# Mutating an antibody Fv against an archaeal ACT domain protein

The target is an ACT domain-containing protein from a Candidatus Bathyarchaeota archaeon.

Target sequence: MENEVVVIAVGKDKPGLVAGVTTMISKLKGNIEEMDQVVLRDVFVMSLLIKFLDSENLREPEELKEALISQGEKIGLKVHIYPLKDL

Starting heavy (HC) and light (LC) chains, each numbered sequentially: VH: QVQLVQSGAEVKKPGASVKVSCKASGYTFTDYDINWMRQAPGQGLEWMGWIFPKYGIPTYADKFQGRVTFTLDTSISTAYMELSRLRSDDTAVYYCARDIYDPDRPAVTLDIWGQGTLVTVSS VL: DVVMTQSPLSLPVTLGQPASISCRSSQSSSQNRNDRAIHWYLQKPGQSPQLLIYLESYRFSGVPDRFSGSGSGTDFTLKISRVEAEDVGVYYCMQALQAPFTFGQGTKLEIK

Modelled complex:
């Protein structure tokens, strides 16, 4: 299944955010293909290209989106998800 | 008092399997992930993977994929690591460790470690 | 996989003198300074590892202030301002930026 998404995570900068984002994605069985981040004044902005493996992912696409948003909020990030096929 | 207590040492032959237990106490078991590491005699530490109880899916480092299984029994606050098709180079002390949750500094941070379980693989 | 390279691997130190341990990451970093996910552990003889420093420079609860961590780019340093007998053991750095998490080879600190 083609489960490639672009993820944008944005929030107030604080220690450990890159590690927090990569960890939440790995826990949801996402493979990070590409990533980059920038801090603009005190705003953290991170972009990722993620591929989810079909055989390891037992969740529906909307449940995965909700999980990413929820985990992002726990660490102070607003998460925006764009399926690559829709761009 | 927060602690992780592991099962005792084991001696195995090549080709066998071993299952190491890791019992948690002093905290809410399902609130924190368990990571597994090993350390061959006289060598450094090697991360084997984790198990994330909220979503029920373990993650394995590539070199152990296909040979290792992580499971949980939440009714007794216990995590398990099973390693199959043992080889002599699997001789090591195996550790479980808790990932402390800190949303203000969100990185995997192993604050509490079990005492270690020596697994010896010899013919 | 990210390789963490420690130096020195053996560190004999006179009691009361400072000690410094280096750790280099094979992954080039363009991340902001707030996200250097490098942790330091001490494994005392016959014991499990214990957390000293997390996220490059934060001391874990109960760790004496003679321990400090710092870094720049891919180079990270653990410093002990005055070595005490209880500091004997093997020190490991660990990268926690991205799985698979990896440890340095260890630095054995001994009192000479």
């Amino acid at each position: 299944m083609e489960n490639e998404v672009v993820v944008i995570a944005v929030g107030k900068d604080k220690p450990g955010l890159v590690a927090g984002v990569t960890t939440m994605i790995s826990k949801l069985k996402g493979n990070i293909e590409e990533m980059d981040q920038v801090v603009l004044r005190d705003v953290f902005v991170m972009s990722l290209l993620i591929k989810f493996l079909d055989s390891e992912n037992l969740r529906e696409p909307e449940e995965l989106k909700e999980a990413l948003i929820s985990q992002g909020e726990k660490i102070g990030l607003k998460v925006h998800i764009y399926p690559l096929k829709d761009l | 008092q927060v602690q992780l207590v592991q099962s005792g040492a084991e001696v195995k032959k090549p080709g066998a399997s071993v299952k190491v237990s890791c019992k948690a106490s002093g905290y809410t078991f399902t609130d924190y992930d368990i990571n597994w590491m090993r350390q061959a005699p006289g060598q450094g530490l090697e991360w084997m993977g984790w198990i994330f109880p909220k979503y029920g899916i373990p993650t394995y480092a590539d070199k152990f994929q296909g040979r290792v299984t992580f499971t949980l029994d939440t009714s007794i606050s216990t995590a398990y690591m099973e390693l199959s098709r043992l080889r002599s180079d699997d001789t090591a002390v195996y550790y479980c460790a808790r990932d402390i949750y800190d949303p203000d500094r969100p990185a995997v941070t192993l604050d509490i470690w079990g005492q270690g379980t020596l697994v010896t693989v010899s013919s | 996989d990210v390789v963490m390279t420690q130096s020195p691997l053996s560190l004999p130190v006179t009691l009361g003198q400072p000690a410094s341990i280096s750790c280099r990451s094979s992954q080039s970093s363009s991340q902001n300074r707030n996200d250097r996910a490098i942790h330091w552990y001490l494994q005392k003889p016959g014991q499990s590892p214990q957390l000293l420093i997390y996220l490059e420079s934060y001391r874990f609860s109960g760790v004496p202030d003679r321990f400090s961590g710092s870094g720049s780019g891919t180079d990270f340093t653990l410093k002990i301002s005055r070595v005490e007998a209880e500091d004997v053991g093997v020190y490991y750095c660990m990268q926690a930026l991205q799985a698979p998490f990896t440890f340095g080879q260890g630095t054995k600190l001994e009192i000479k």

Every structure and effect reported here comes from a computed prediction of the interface, not from measurement.

## Design 1: HC Y101N

HC Y101, in CDR-H3, only grazes target K74. With asparagine there, predicted affinity rises, and the mutation is carried forward. HC N101 makes no stable target contact, but HC F52 now rests against target Q71. Removing a bulky ring that contributes little may let the neighbouring loops settle better.

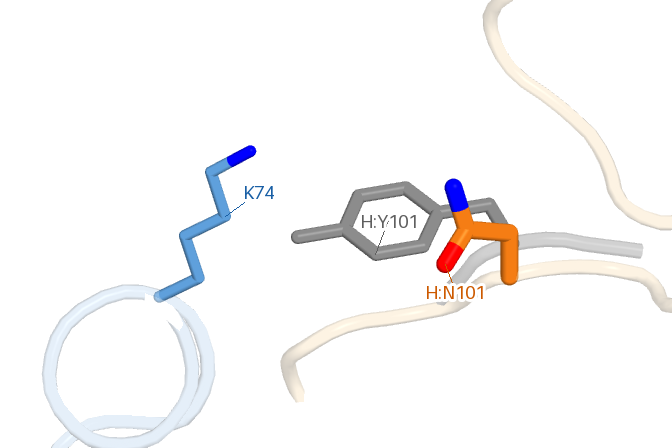
HC Y101N near target K74, with the old side chain gray, the new one orange and target residues blue. Dashes in these pictures mark polar contacts in a single prediction; the text goes by what most predictions agree on, which may be fewer bonds.

## Design 2: LC A96N

LC A96, in CDR-L3, lightly touches target A19. Predicted affinity falls sharply, so alanine stays. The asparagine gains a backbone hydrogen bond with target T23, but HC W50 and HC V108 lose their packing on that threonine, and HC P106 leaves target G20. The larger polar side chain probably crowds this area, outweighing the contacts gained.

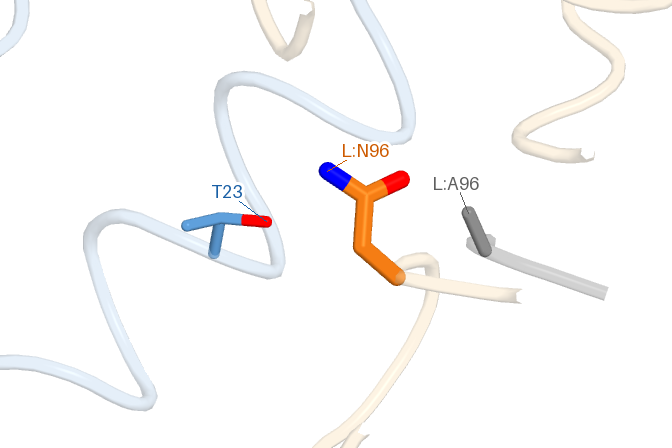
LC A96N beside target T23.

## Design 3: HC Y55F/D104P and LC Y58V

HC Y55 in CDR-H2 lies against target A67 and Q71, HC D104 brushes target K14 and P15, and LC Y58 in CDR-L2 rests on that same proline. The combination brings a large fall in predicted affinity and is dropped. No reliable binding pose emerges, so contacts cannot show whether the missing hydroxyl, the stiffer CDR-H3 or the lost LC ring is responsible.

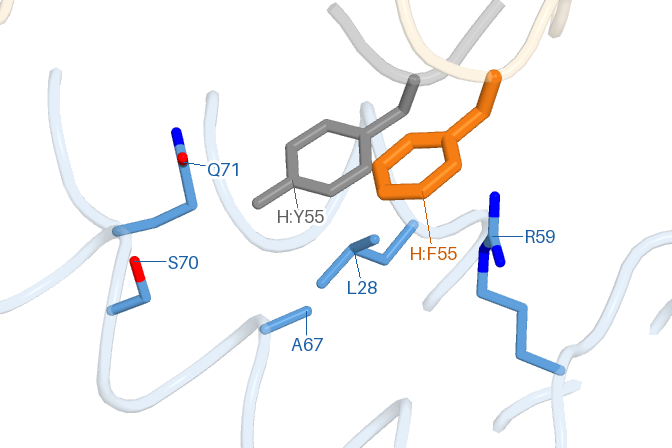
HC Y55F with target L28, R59, A67, S70 and Q71.

## Design 4: HC K54D/D104E/R105I and LC L55W

HC K54 sits near the like charge of target K74. HC D104 and HC R105 skim target P15, while LC L55 covers target P15 and G16. Predicted affinity falls far below that of the best design so far, and the Fv cannot be placed with confidence. Any benefit from relieving the charge repulsion is hidden. Tryptophan may be too bulky for this target loop, but no mutation is isolated.

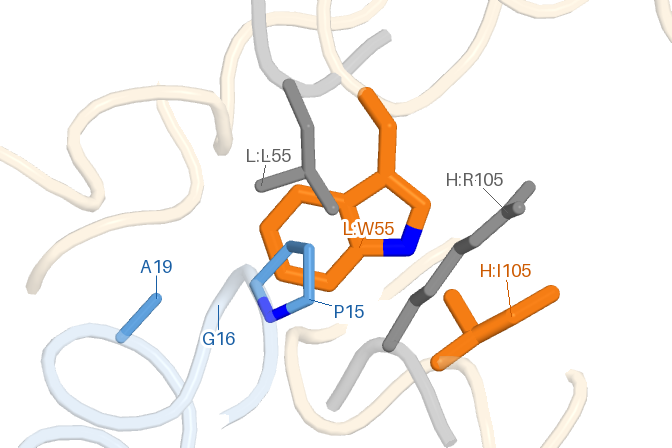
LC L55W and HC R105I near target P15, G16 and A19.

## Design 5: HC P58E and LC Q27Y/L55F/L97Q

HC P58 has a backbone hydrogen bond with target K29, LC Q27 has no lasting contact, and LC L55 meets target P15 and G16. LC L97 packs against target V18 and A19, with a backbone hydrogen bond to target T22. Predicted affinity falls, and all four mutations are discarded.

HC E58 keeps the backbone bond and LC Y27 stays unengaged. LC F55 holds only target G16, and LC Q97 merely grazes the leucine's partners. Placing a polar amide on a hydrophobic patch is a plausible cost, though not a proven one.

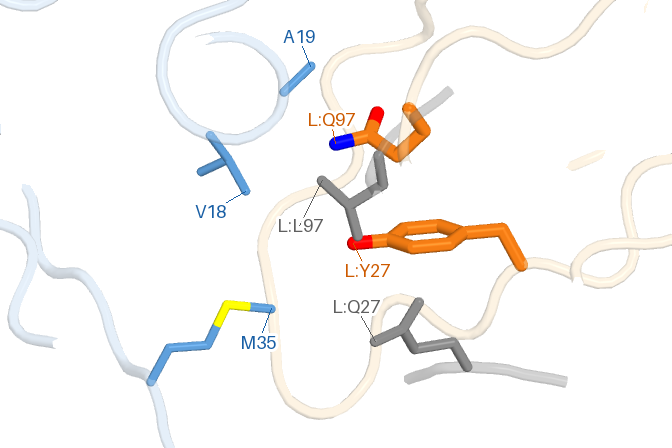
LC L97Q/Q27Y with target V18, A19 and M35.

## Design 6: HC R105L

HC R105, in CDR-H3, makes glancing contact with target P15. Leucine lowers predicted affinity and is not kept. It finds no steady partner, and although HC D104 gains a salt bridge with target K14, HC P106 loses target G20 and LC S30 loses its hydrogen bond to target Q37. The effect is probably indirect, through how the loop sits.

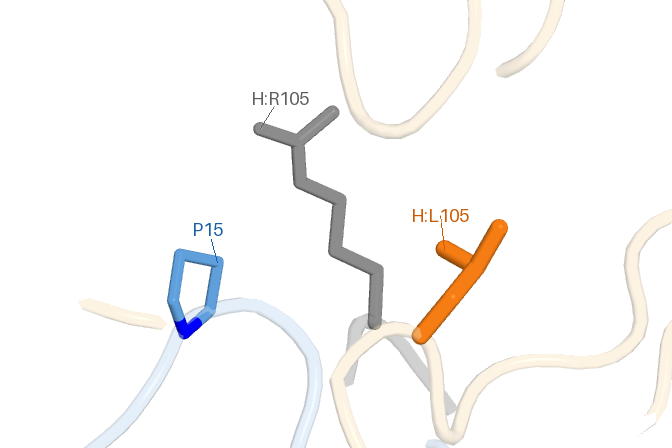
HC R105L beside target P15.

## Design 7: HC T109R

HC T109, further along CDR-H3, has no consistent target contact. Predicted affinity rises, making this the best design so far. The arginine does not engage the target either, while HC W50 loses its packing on target T23 and LC S30 its bond to target Q37. The contacts do not explain the gain.

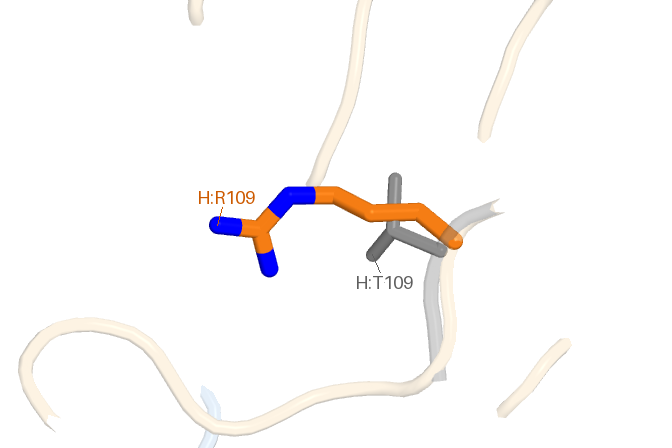
HC T109R, with no target residue near enough to draw.

## Design 8: HC P53T/D102E and LC S30L

None of the old residues, in CDR-H2, CDR-H3 and CDR-L1 respectively, holds a stable target contact. Together the mutations raise predicted affinity, and all are carried forward. Only LC L30 reaches the target, brushing M35. Elsewhere, HC F52 gains target L28, and HC Y55 and HC I57 gain target L58, while some LC packing is lost. Replacing the proline may let CDR-H2 adjust to these leucines, but the credit cannot be divided.

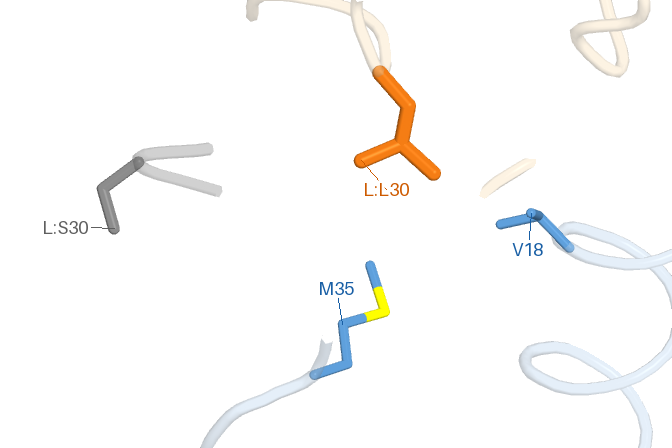
LC S30L near target V18 and M35, with the old binder laid onto the new pose.

## Design 9: HC D99G/P103A/R105Y and LC R36M

HC D99 forms a salt bridge with target K27, HC P103 has a backbone hydrogen bond with target K14, and HC R105 skims target P15. LC R36 has no steady partner. Predicted affinity rises, and this becomes the best design so far.

HC A103 keeps the bond to target K14, adds a backbone-to-backbone bond with target K74 and packs against target I75. The other new residues make no lasting contact, so the HC D99 salt bridge is gone. Alanine has the backbone NH that proline lacks and allows more conformations, which may explain the closer fit, although it is not tested alone.

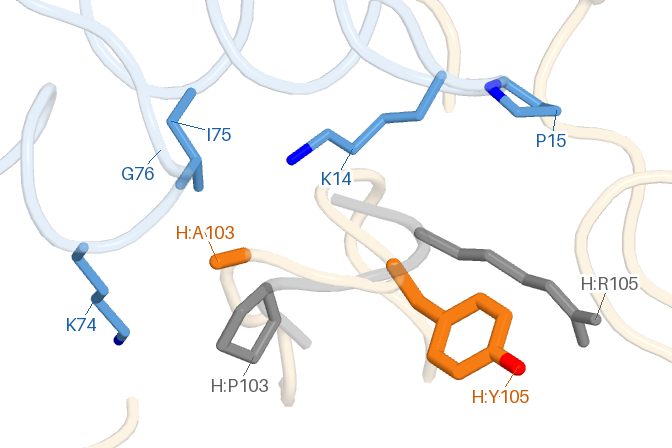
HC P103A/R105Y with target K14, P15, K74, I75 and G76.

## Design 10: HC D31G

HC D31, in CDR-H1, makes a backbone hydrogen bond with target K74. Predicted affinity is essentially unchanged, and aspartate is retained. Glycine makes the same bond, suggesting that the side chain matters little here.

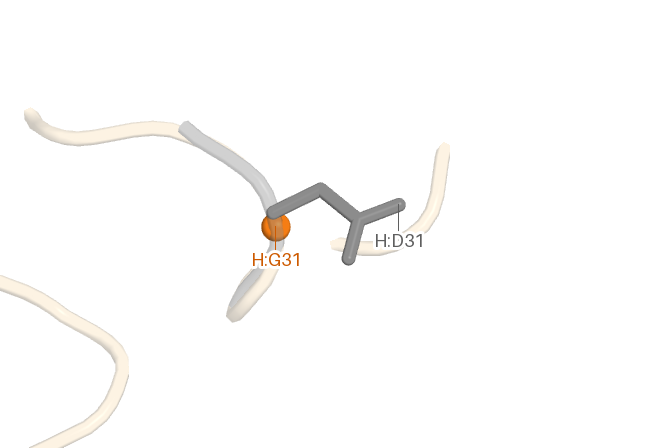
HC D31G, with no target residue within drawing range.

## Design 11: HC P106S

HC P106, in CDR-H3, nestles among target K14, G16, L17 and I75. With serine, predicted affinity falls steeply, so proline stays. HC S106 holds only target I75, and HC A103 loses its own packing on that isoleucine. The proline ring likely supplies both a nonpolar surface and a fixed loop shape that a small polar residue cannot match.

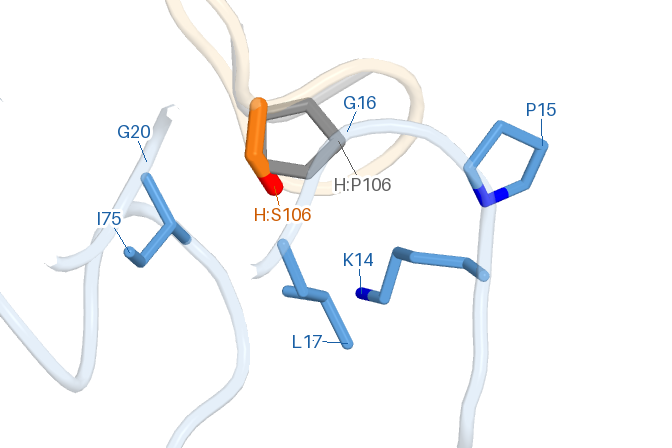
HC P106S among target K14, P15, G16, L17, G20 and I75.

## Design 12: HC Y55F/P106I and LC R33L

HC Y55 now lies on target L58 and A67, with a backbone hydrogen bond to target N57, and HC P106 occupies the site just described. LC R33, in CDR-L1, forms a salt bridge with target D13, hydrogen-bonds to target Q37 and the K14 backbone, and packs along target V18, Q37 and F44.

A large fall in predicted affinity follows, with no trustworthy pose, and the set is rejected. Leucine cannot reproduce the arginine's polar network, and losing the proline is costly in design 11, so either could contribute.

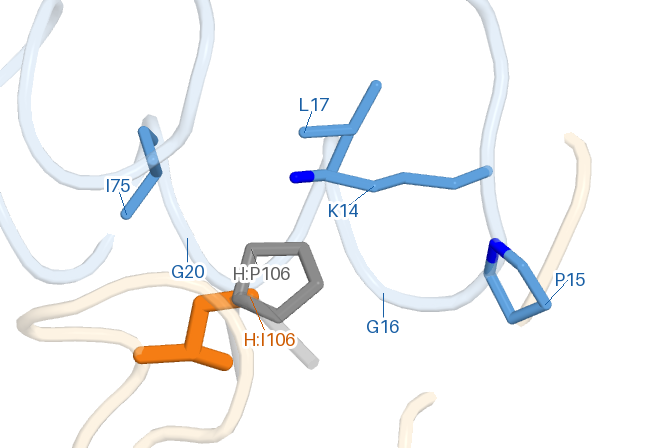
HC P106I among target K14, P15, G16, L17, G20 and I75.

## Design 13: HC W50Y/Y55F/A107T and LC L55K

HC W50 spans T23, S26 and K27 on a target helix, and HC Y55 meets target N57, L58 and A67. HC A107 grazes target G16, A19 and G20, and LC L55 now just reaches target P15 and G16. Predicted affinity falls heavily, and nothing is kept. The pose is too uncertain to read. A smaller ring on the helix or a branched threonine near the target glycines might hurt, but neither is isolated.

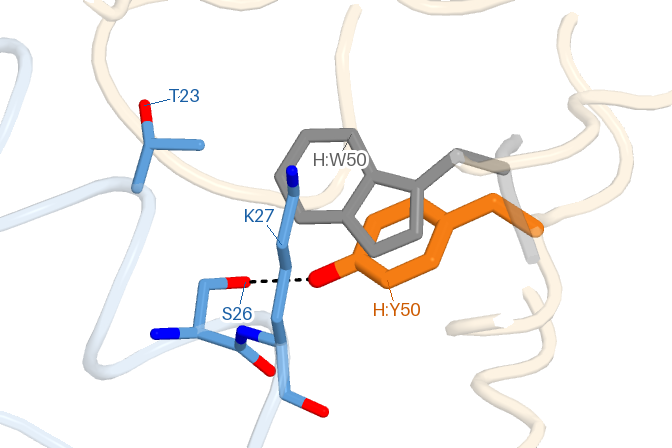
HC W50Y beside target T23, S26 and K27.

## Design 14: LC L30S

This mutation restores the starting serine where LC L30 now packs against target V18 and strand residues M35, D36 and Q37. Predicted affinity holds about level, and leucine stays. Serine only brushes target Q37, so the leucine's packing appears to add little. This hints that the gain in design 8 owes more to the HC mutations, though the background has since changed.

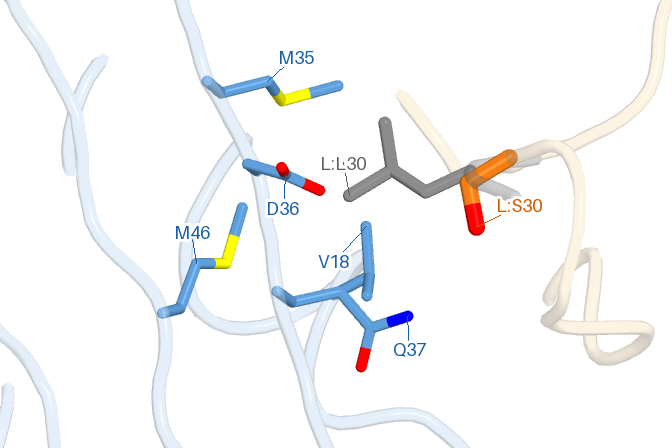
LC L30S with target V18, M35, D36, Q37 and M46.

## Design 15: LC Q98T

LC Q98, in CDR-L3, has marginal contact with target T22. There is no appreciable change in predicted affinity, and the best design so far stands. Threonine touches the same residue just as lightly, as expected of a tolerant edge position.

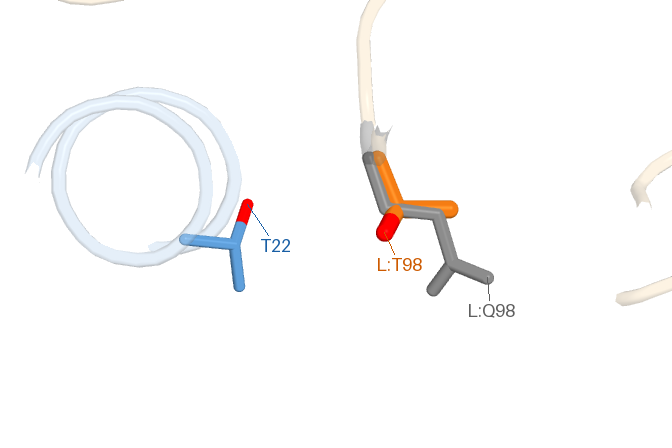
LC Q98T beside target T22.

## The best design and what the target wants

Design 9 is the best overall, with a confidently modelled interface and predicted affinity far above the start. It carries HC P53T/D99G/Y101N/D102E/P103A/R105Y/T109R and LC S30L/R36M.

Final sequence: VH: QVQLVQSGAEVKKPGASVKVSCKASGYTFTDYDINWMRQAPGQGLEWMGWIFTKYGIPTYADKFQGRVTFTLDTSISTAYMELSRLRSDDTAVYYCARGINEADYPAVRLDIWGQGTLVTVSS VL: DVVMTQSPLSLPVTLGQPASISCRSSQSSLQNRNDMAIHWYLQKPGQSPQLLIYLESYRFSGVPDRFSGSGSGTDFTLKISRVEAEDVGVYYCMQALQAPFTFGQGTKLEIK

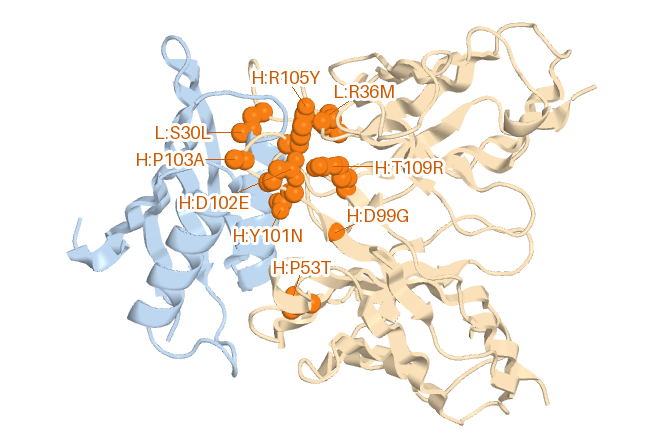
The final complex, with the target pale blue, the binder pale orange and side chains that differ from the start as orange spheres.

The predictions most clearly favor proline at HC 106, against target G16, L17 and I75, and a small residue at LC 96, near target A19. They also prefer asparagine to tyrosine at HC 101 and arginine to threonine at HC 109, apparently for indirect reasons.

Modelled contacts and combined mutations give less certain support for alanine at HC 103, arginine at LC 33 facing target D13, and a hydrophobic LC 97 over target V18 and A19. Aromatic HC W50, F52 and Y55 cover the target helices, while acidic HC D33 pairs with target K27. HC 31, LC 30 and LC 98 tolerate the substitutions tried.

The predictions argue against crowding target T23 or giving up the packing of HC P106. HC Y55F and replacements of LC L55 also warrant caution: predicted affinity falls in every design containing them, though neither is tested alone.